# Nanobody variants against a bacterial HIT-like protein

The target is a bacterial HIT-like protein: MSSIFTKIINGEIPSYKIYENEKVYAFLDIHPATRGHTLVVPKIEVDYFADVPADYATALMTAAQTISKALDQATGCKRTQLIIAGRDVPHTHIHLIPSENIGDIRTSDTLTFSDEEMEDIQEKIIAFL

The starting nanobody, numbered sequentially along its chain: EVQLVESGGGLVQPGGSLTLSCAASGFTFSDYTMAWYRQAPGKKRELVAYISPDGNTKYMKSVKGRFTISRDNAKNSVYLQMNSLRAEDTAVYYCAAFNYYTADLYWGQGTLVTVSS

In silico complex, binder last:
Amino acid sequence: MSSIFTKIINGEIPSYKIYENEKVYAFLDIHPATRGHTLVVPKIEVDYFADVPADYATALMTAAQTISKALDQATGCKRTQLIIAGRDVPHTHIHLIPSENIGDIRTSDTLTFSDEEMEDIQEKIIAFL
Amino acid sequence: EVQLVESGGGLVQPGGSLTLSCAASGFTFSDYTMAWYRQAPGKKRELVAYISPDGNTKYMKSVKGRFTISRDNAKNSVYLQMNSLRAEDTAVYYCAAFNYYTADLYWGQGTLVTVSS
């Protein structure tokens, strides 16, 4: 049984896509901690980050750097924060959270945005990639 | 057993309207994102619209303003109101349900919509 992120990568379940290459897929979190909260995932289904093959781990971190710069510009935040927690979905994912405060990384306190608001931030992020 | 049963498909003329319905059972309906997909002959299945548990909606660009997705949690049902239908809307329409926490993805059997003079 494939993970929700594998279904998103395969196009079976919709997403607000931000970035993609051979190893990495990135998309907006639909339960964001802050506006622009982005998930960066490997295109292989590995639950625990420590078990991710080195080439995928390198690709993930490289993509995370590129996307973080775009997020900073698109949102005007003080700094995009990066977390790998892995508690809710058994597929490695990096949270990139545009943040004003350290506490903005609390992924349990989520916001709701309309489709139009999500498309707006998606387009702004893509413009800075 | 999860079931998604579509109804309301048929033959309609260009410019006409049609309402699709999907009755769901076998899961906690209010926890799932409900969606309509379609597959035209020779094409890949594509998302038409979805409605989240919170009522947030998304539409593909070609149907925005013409189609409306709605849900009735009391009846475990999702609807697609299709107005101003065009020949390119001809497809088999599938009801789908997914839950991002459980990774569940369920499909109905599909209902045919034909837009033709």
């Amino acid at each position: 049984m494939s993970s929700i992120f594998t279904k998103i990568i395969n196009g079976e379940i919709p997403s607000y896509k931000i970035y993609e290459n051979e190893k990495v897929y990135a998309f907006l979190d639909i339960h964001p901690a802050t506006r622009g909260h982005t998930l960066v995932v490997p295109k292989i289904e590995v639950d625990y980050f420590a078990d991710v093959p080195a080439d995928y781990a390198t690709a993930l971190m490289t993509a995370a750097q590129t996307i973080s710069k775009a997020l900073d510009q698109a949102t005007g935040c003080k700094r995009t924060q990066l977390i790998i927690a892995g508690r809710d979905v058994p597929h490695t994912h990096i949270h990139l959270i545009p943040s004003e405060n350290i506490g903005d990384i609390r992924t349990s306190d989520t916001l709701t945005f309309s489709d139009e608001e999500m498309e707006d931030i998606q387009e702004k992020i893509i413009a800075f990639l | 057993e999860v079931q998604l049963v579509e109804s309301g498909g048929g033959l309609v003329q260009p410019g006409g309207s049609l309402t699709l319905s999907c009755a769901a059972s076998g899961f906690t309906f209010s926890d799932y994102t409900m969606a309509w997909y379609r597959q035209a002959p020779g094409k890949k299945r594509e998302l038409v619209a979805y409605i989240s548990p919170d009522g947030n909606t998304k539409y593909m660009k070609s149907v925005k303003g013409r189609f409306t997705i709605s849900r009735d949690n009391a009846k475990n049902s999702v609807y697609l109101q299709m107005n101003s239908l065009r020949a390119e809307d001809t497809a088999v329409y599938y009801c789908a349900a997914f839950n991002y926490y459980t990774a569940d993805l369920y499909w109905g059997q599909g209902t045919l919509v034909t837009v033709s003079s």

All structures and binding outcomes here are computed predictions, not measurements.

## Round 1: Leu105Gln

Leu105Gln in the binder's CDR3: probable impairment of predicted binding. Neither the starting design nor this variant settles into a reliable pose, so contacts cannot explain the difference. The start remains the best design so far.

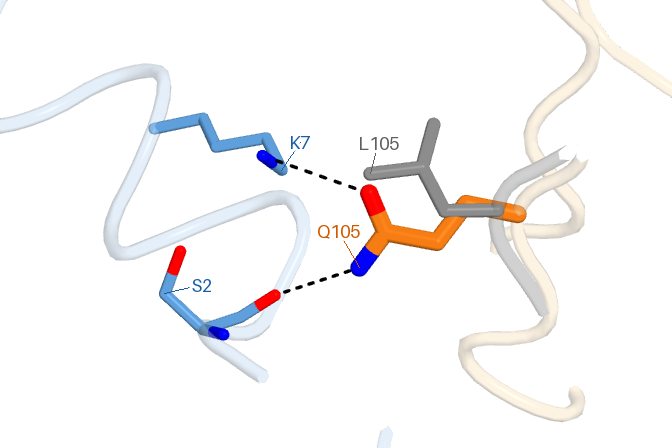
Leu105Gln near target Ser2 and Lys7, with the old binder laid onto the new pose, the old side chain gray, the new one orange and target residues blue. Each close-up shows one of several predicted models, with close polar atoms joined by dashes; the text goes by what most predictions agree on, which may be fewer bonds.

## Round 2: Phe98Trp

Consider Phe98Trp in CDR3, which is predicted to improve binding. The nanobody now takes a defined pose, with Trp98 against target Ile13 and Pro14. The larger indole ring plausibly covers this nonpolar patch better than a phenyl ring can. The change is kept.

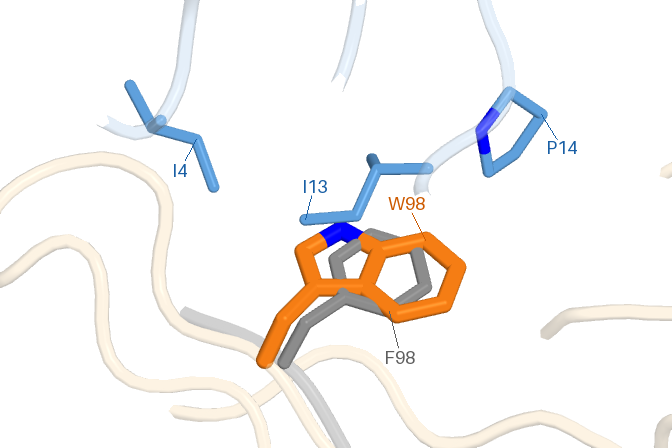
Phe98Trp with target Ile4, Ile13 and Pro14.

## Round 3: Asp54Glu and Lys58Arg

The CDR2 changes Asp54Glu and Lys58Arg greatly boost predicted affinity. Asp54 grazes target Thr112, whereas Glu54 grazes target His31. Like the lysine, Arg58 lies against target Tyr16 and Asp115 and forms a salt bridge with the latter. It trades a salt bridge to target Glu119 for a hydrogen bond to the target backbone at Ser15, while binder Asn56 loses its hydrogen bond to the backbone of target Phe113.

Arginine's flat guanidinium group may suit this aromatic and acidic site, but neither change is tested alone. Both carry forward.

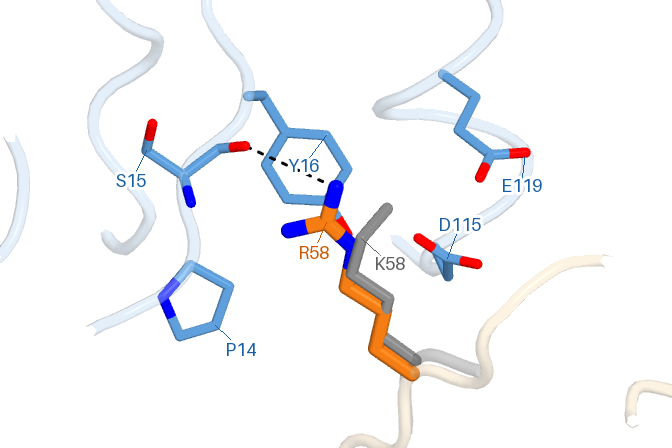
Lys58Arg with target Ser15, Tyr16, Asp115 and Glu119.

## Round 4: Tyr100Lys and Tyr101Ala

For Tyr100Lys with Tyr101Ala, the model expects binding to fall sharply. In the best design so far, CDR3's Tyr100 rests on target Ile4, Ile13 and Ile30, and Tyr101 brushes target His31. The variant has no dependable pose, perhaps because it removes aromatic surface and brings a charge to a nonpolar patch. Both tyrosines stay.

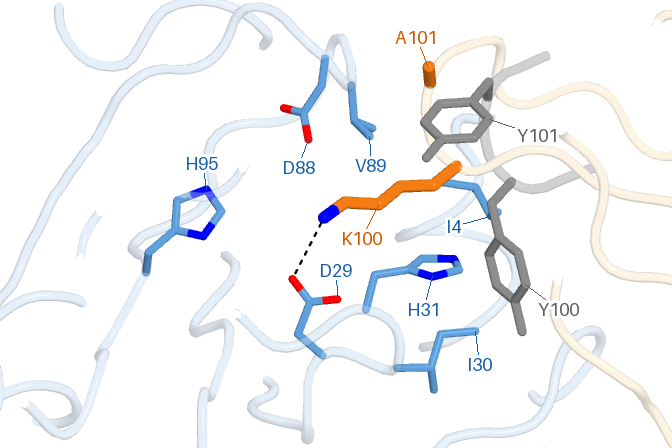
Tyr100Lys and Tyr101Ala with target Ile4, Ile30, His31 and Asp88.

## Round 5: Tyr50Arg and Asn56Leu

Tyr50Arg with Asn56Leu in CDR2: probable severe impairment of predicted binding. Beforehand, Tyr50 sits against target Pro14, and Asn56 lightly meets target Thr112 and Phe113. Afterward, the binder cannot be placed with confidence. Aromatic rings pair well with proline, so losing the ring may contribute. Neither change is kept.

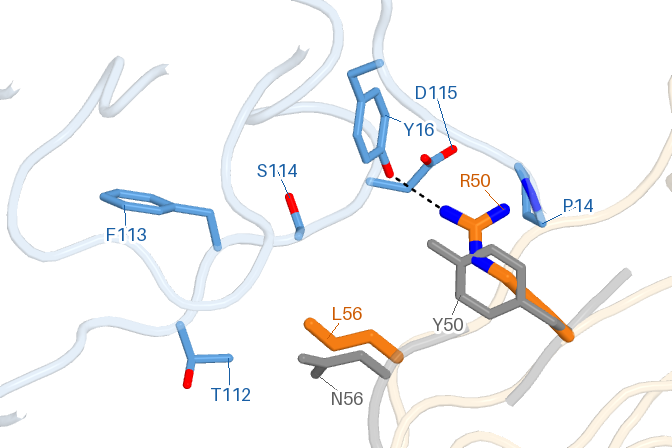
Tyr50Arg and Asn56Leu with target Pro14, Tyr16, Thr112 and Phe113.

## Round 6: Glu54Arg and Tyr59Ala

Consider Glu54Arg with Tyr59Ala, which is expected to worsen binding greatly. The original CDR2 residues make only glancing contacts, Glu54 with target His31 and Tyr59 with target Asp115, yet the variant lacks a convincing pose. Such light contacts do not explain so large a loss. The pair is dropped.

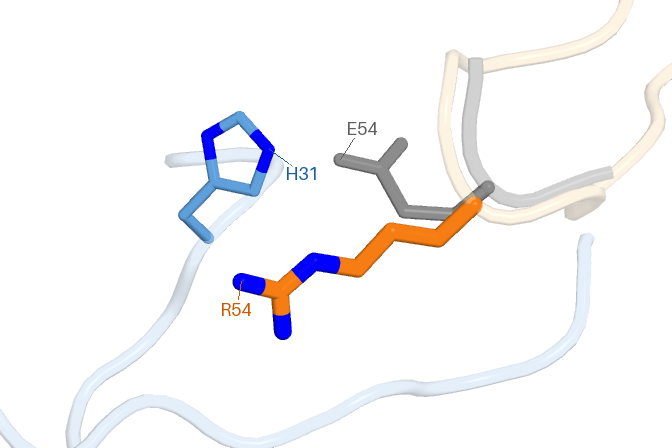
Glu54Arg with target His31.

## Round 7: Glu54Lys and Asp104Met

The Glu54Lys and Asp104Met changes badly compromise predicted affinity. Glu54 skims target His31 and CDR3's Asp104 skims target Met1, and with both replaced no reliable pose remains. Together with round 6, this suggests that positive charge is unwelcome at binder position 54, although the partner changes could be responsible. Neither change carries forward.

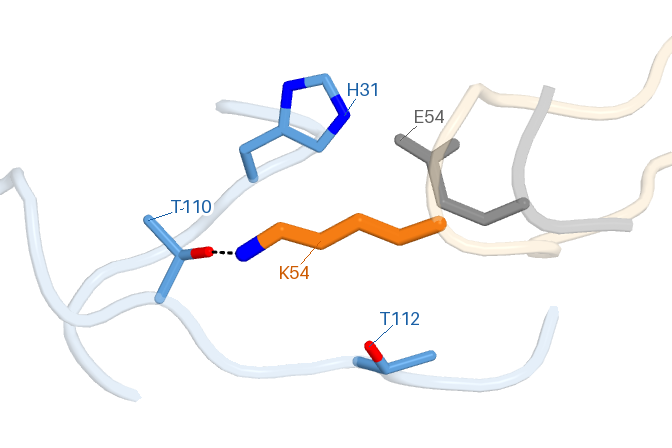
Glu54Lys with target His31, Thr110 and Thr112.

## Round 8: Arg58Val and Asp104Met

For Arg58Val with Asp104Met, the model expects binding to fall steeply. The pose becomes uncertain. Short, uncharged valine cannot reproduce arginine's salt bridge to target Asp115 or its hydrogen bond to target Ser15, and probably struggles to reach target Tyr16. Asp104 only skims target Met1, but its replacement also features in round 7 and may share the blame. Both changes are discarded.

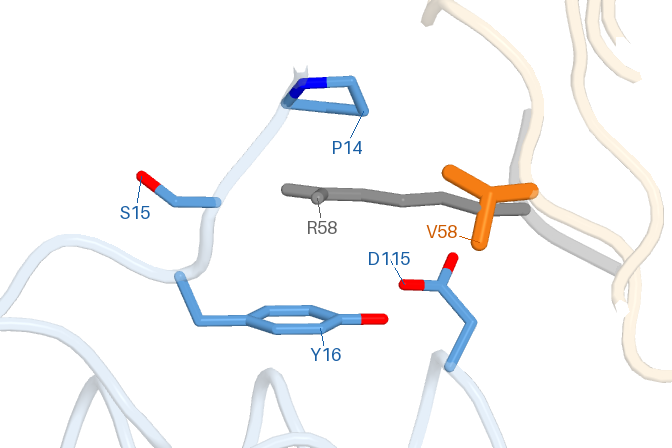
Arg58Val with target Pro14, Ser15, Tyr16 and Asp115.

## Round 9: Trp98Ile and Tyr101Thr

Trp98Ile with Tyr101Thr in CDR3: probable large impairment of modelled binding. Ile98 still meets target Ile13 but no longer covers Pro14, and Thr101 gives up the tyrosine's faint contact with target His31. Binder Ala103 also comes away from target Ser3. The smaller side chains seem to leave the loop less snug against the target, and neither is kept.

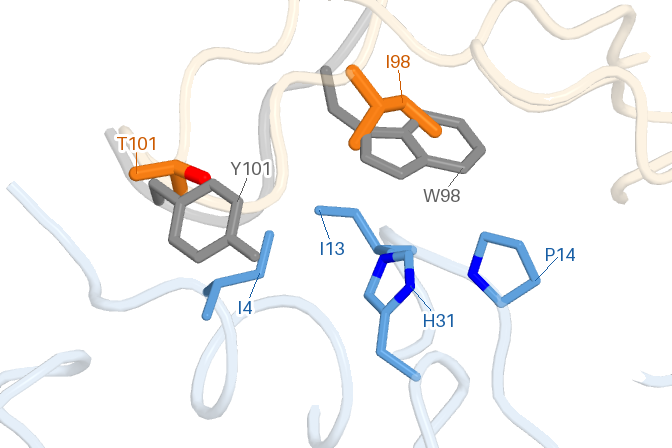
Trp98Ile and Tyr101Thr with target Ile4, Ile13, Pro14 and His31.

## Round 10: Ser52Asn and Ala103Gly

Consider Ser52Asn with Ala103Gly, which is predicted to improve binding. In CDR2, Ser52 has no consistent target contact, while Asn52 just reaches target Ile30. In CDR3, Gly103 gives up alanine's packing against target Ser3 and Ile4 but retains the backbone hydrogen bond to target Lys7.

Elsewhere, binder Trp98 gains contact with target Ile4, and framework Lys64 gains a salt bridge to target Glu116. Removing the methyl group may let the binder settle differently, though the effects of the two changes cannot be separated. Both join the best design so far.

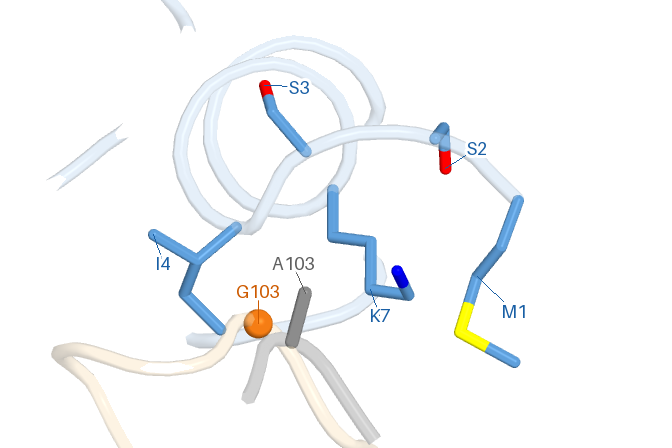
Ala103Gly with target Ser3, Ile4 and Lys7.

## Round 11: Tyr100Arg and Leu105Asn

The Tyr100Arg and Leu105Asn changes severely compromise predicted affinity. In the best design so far, Tyr100 lies on target Ile4 and Ile30, and Leu105 leans against target Lys7. The variant finds no trustworthy pose, possibly because its more polar side chains replace that packing poorly. It is set aside.

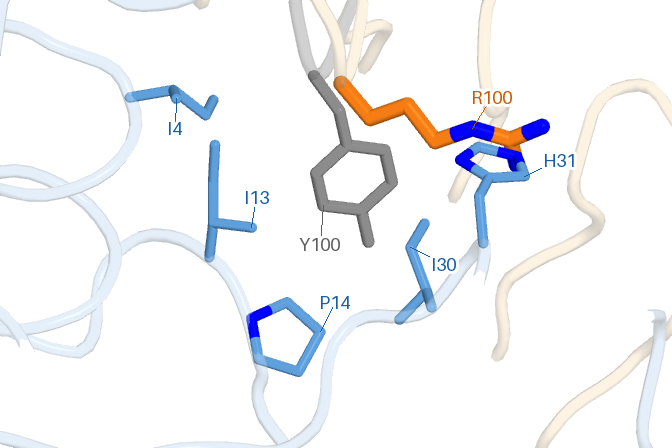
Tyr100Arg near target Ile4, Ile13, Ile30 and His31, with the variant laid onto the earlier design's pose.

## Round 12: Glu54Asp and Gly103Phe

For Glu54Asp with Gly103Phe, the model expects binding to fall a long way. Before the changes, Glu54 hydrogen-bonds to target His31 and the Gly103 backbone to target Lys7. After them, the binder's placement is unresolved. Aspartate may be too short for the histidine, and phenylalanine may crowd the loop's close approach. Neither is adopted.

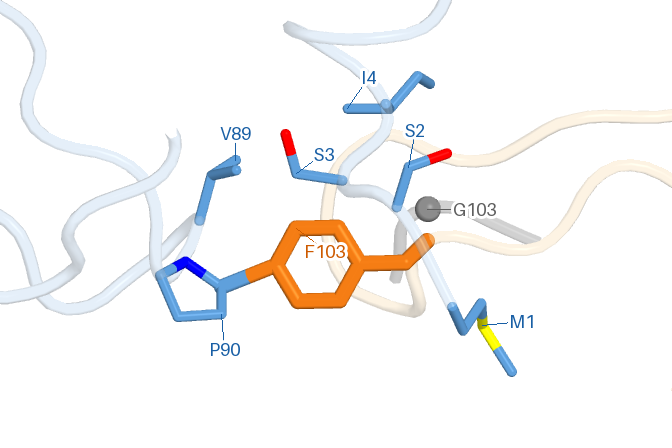
Gly103Phe with target Met1, Ser2, Ser3, Ile4 and Val89.

## Round 13: Asn52Ile and Thr57Tyr

Asn52Ile with Thr57Tyr in CDR2: probable impairment of predicted binding. Old and new side chains alike make marginal contact, position 52 with target Ile30 and position 57 with target Asp115. The local contacts therefore explain little, but binder Lys64 loses its salt bridge to target Glu116, suggesting an indirect effect. Asn52 and Thr57 stay.

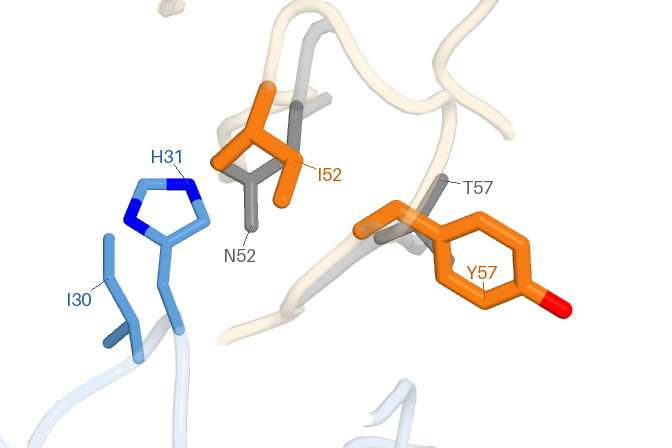
Asn52Ile and Thr57Tyr with target Ile30 and His31.

## Round 14: Tyr100Arg and Tyr101Ile

Consider Tyr100Arg with Tyr101Ile, which is expected to worsen binding. Arg100 preserves the packing against target Ile4 and Ile30 and adds packing and a hydrogen bond at target His31. Ile101 rests against target Asp88, as Tyr101 does.

These contacts do not account for the decline, though partly burying a charge could cost more than the hydrogen bond returns. The pose survives with Arg100 here, so Leu105Asn probably contributes to its loss in round 11. The tyrosines are retained.

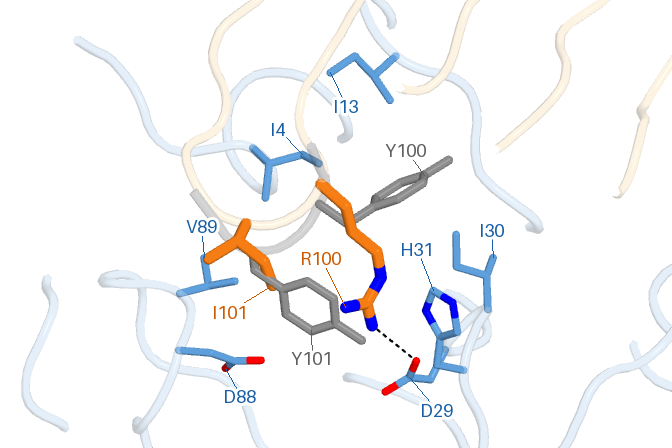
Tyr100Arg and Tyr101Ile with target Ile4, Ile30, His31 and Asp88.

## Round 15: Tyr50Phe and Asn56Asp

The Tyr50Phe and Asn56Asp changes heavily compromise predicted affinity. In the best design so far, Tyr50 covers target Pro14 and Asn56 again hydrogen-bonds to the backbone of target Phe113. The variant has no credible pose. Both changes roughly preserve shape but remove a hydrogen-bond donor, and aspartate adds negative charge near an acidic stretch of the target. Either effect could matter, and the pair is rejected.

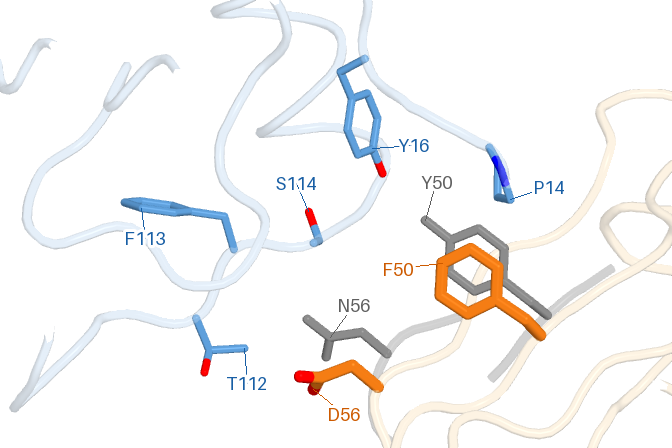
Tyr50Phe and Asn56Asp with target Pro14, Tyr16, Thr112 and Phe113.

## Round 16: Asn56Thr and Trp98Phe

For Asn56Thr with Trp98Phe, the model expects binding to fall. Thr56 merely brushes target Thr112 and Phe113, without asparagine's bond to the backbone. Phe98 holds target Ile13 and Pro14 but loses Ile4. Although binder Tyr100 gains contact with target Ile13, the Glu54 hydrogen bond to target His31 and the Lys64 salt bridge to target Glu116 disappear. The smaller residues may shift the wider interface, and neither is kept.

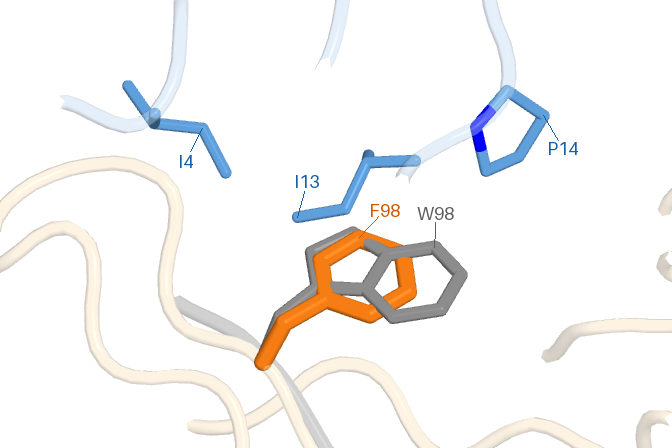
Trp98Phe with target Ile4, Ile13 and Pro14.

## The resulting design

The best design overall comes from round 10 and carries Ser52Asn, Asp54Glu, Lys58Arg, Phe98Trp and Ala103Gly. Its predicted binding is far better than the start's, with moderate confidence in the modelled interface.

Its sequence is: EVQLVESGGGLVQPGGSLTLSCAASGFTFSDYTMAWYRQAPGKKRELVAYINPEGNTRYMKSVKGRFTISRDNAKNSVYLQMNSLRAEDTAVYYCAAWNYYTGDLYWGQGTLVTVSS

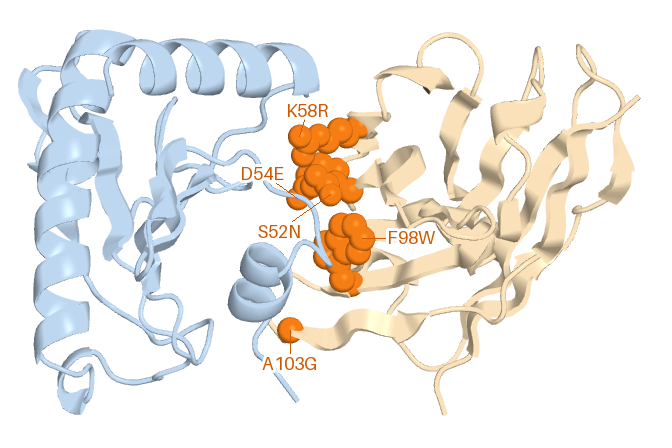
The whole final complex, with the target pale blue, the binder pale orange and the side chains that differ from the start as orange spheres.

## What this target wants from a binder

The predictions favor aromatic cover for the target's nonpolar patch: binder Trp98 on Ile4, Ile13 and Pro14, binder Tyr100 on Ile4 and Ile30, and binder Tyr50 and framework Leu47 on Pro14. Nearby, binder Tyr101 meets target Asp88, while a small Gly103 and a nonpolar Leu105 engage target Lys7.

Around that patch, they favor positive side chains facing the target's acidic helix, with binder Arg58 at Asp115 and binder Lys64 at Asp115 and Glu116. Hydrogen bonds complete the interface, from binder Glu54 to target His31, and from binder Asn56 and framework Tyr37 to the target backbone at Phe113 and Glu12, respectively.

The predictions disfavor variants with a smaller residue at binder position 98, positive charge at 50, 54 or 100, valine at 58, bulk at 103, a polar amide at 105, or a replacement for Asn56. Most of these changes come in pairs, so the clearest single-position preferences are tryptophan over phenylalanine at 98 and, less securely, leucine over glutamine at 105.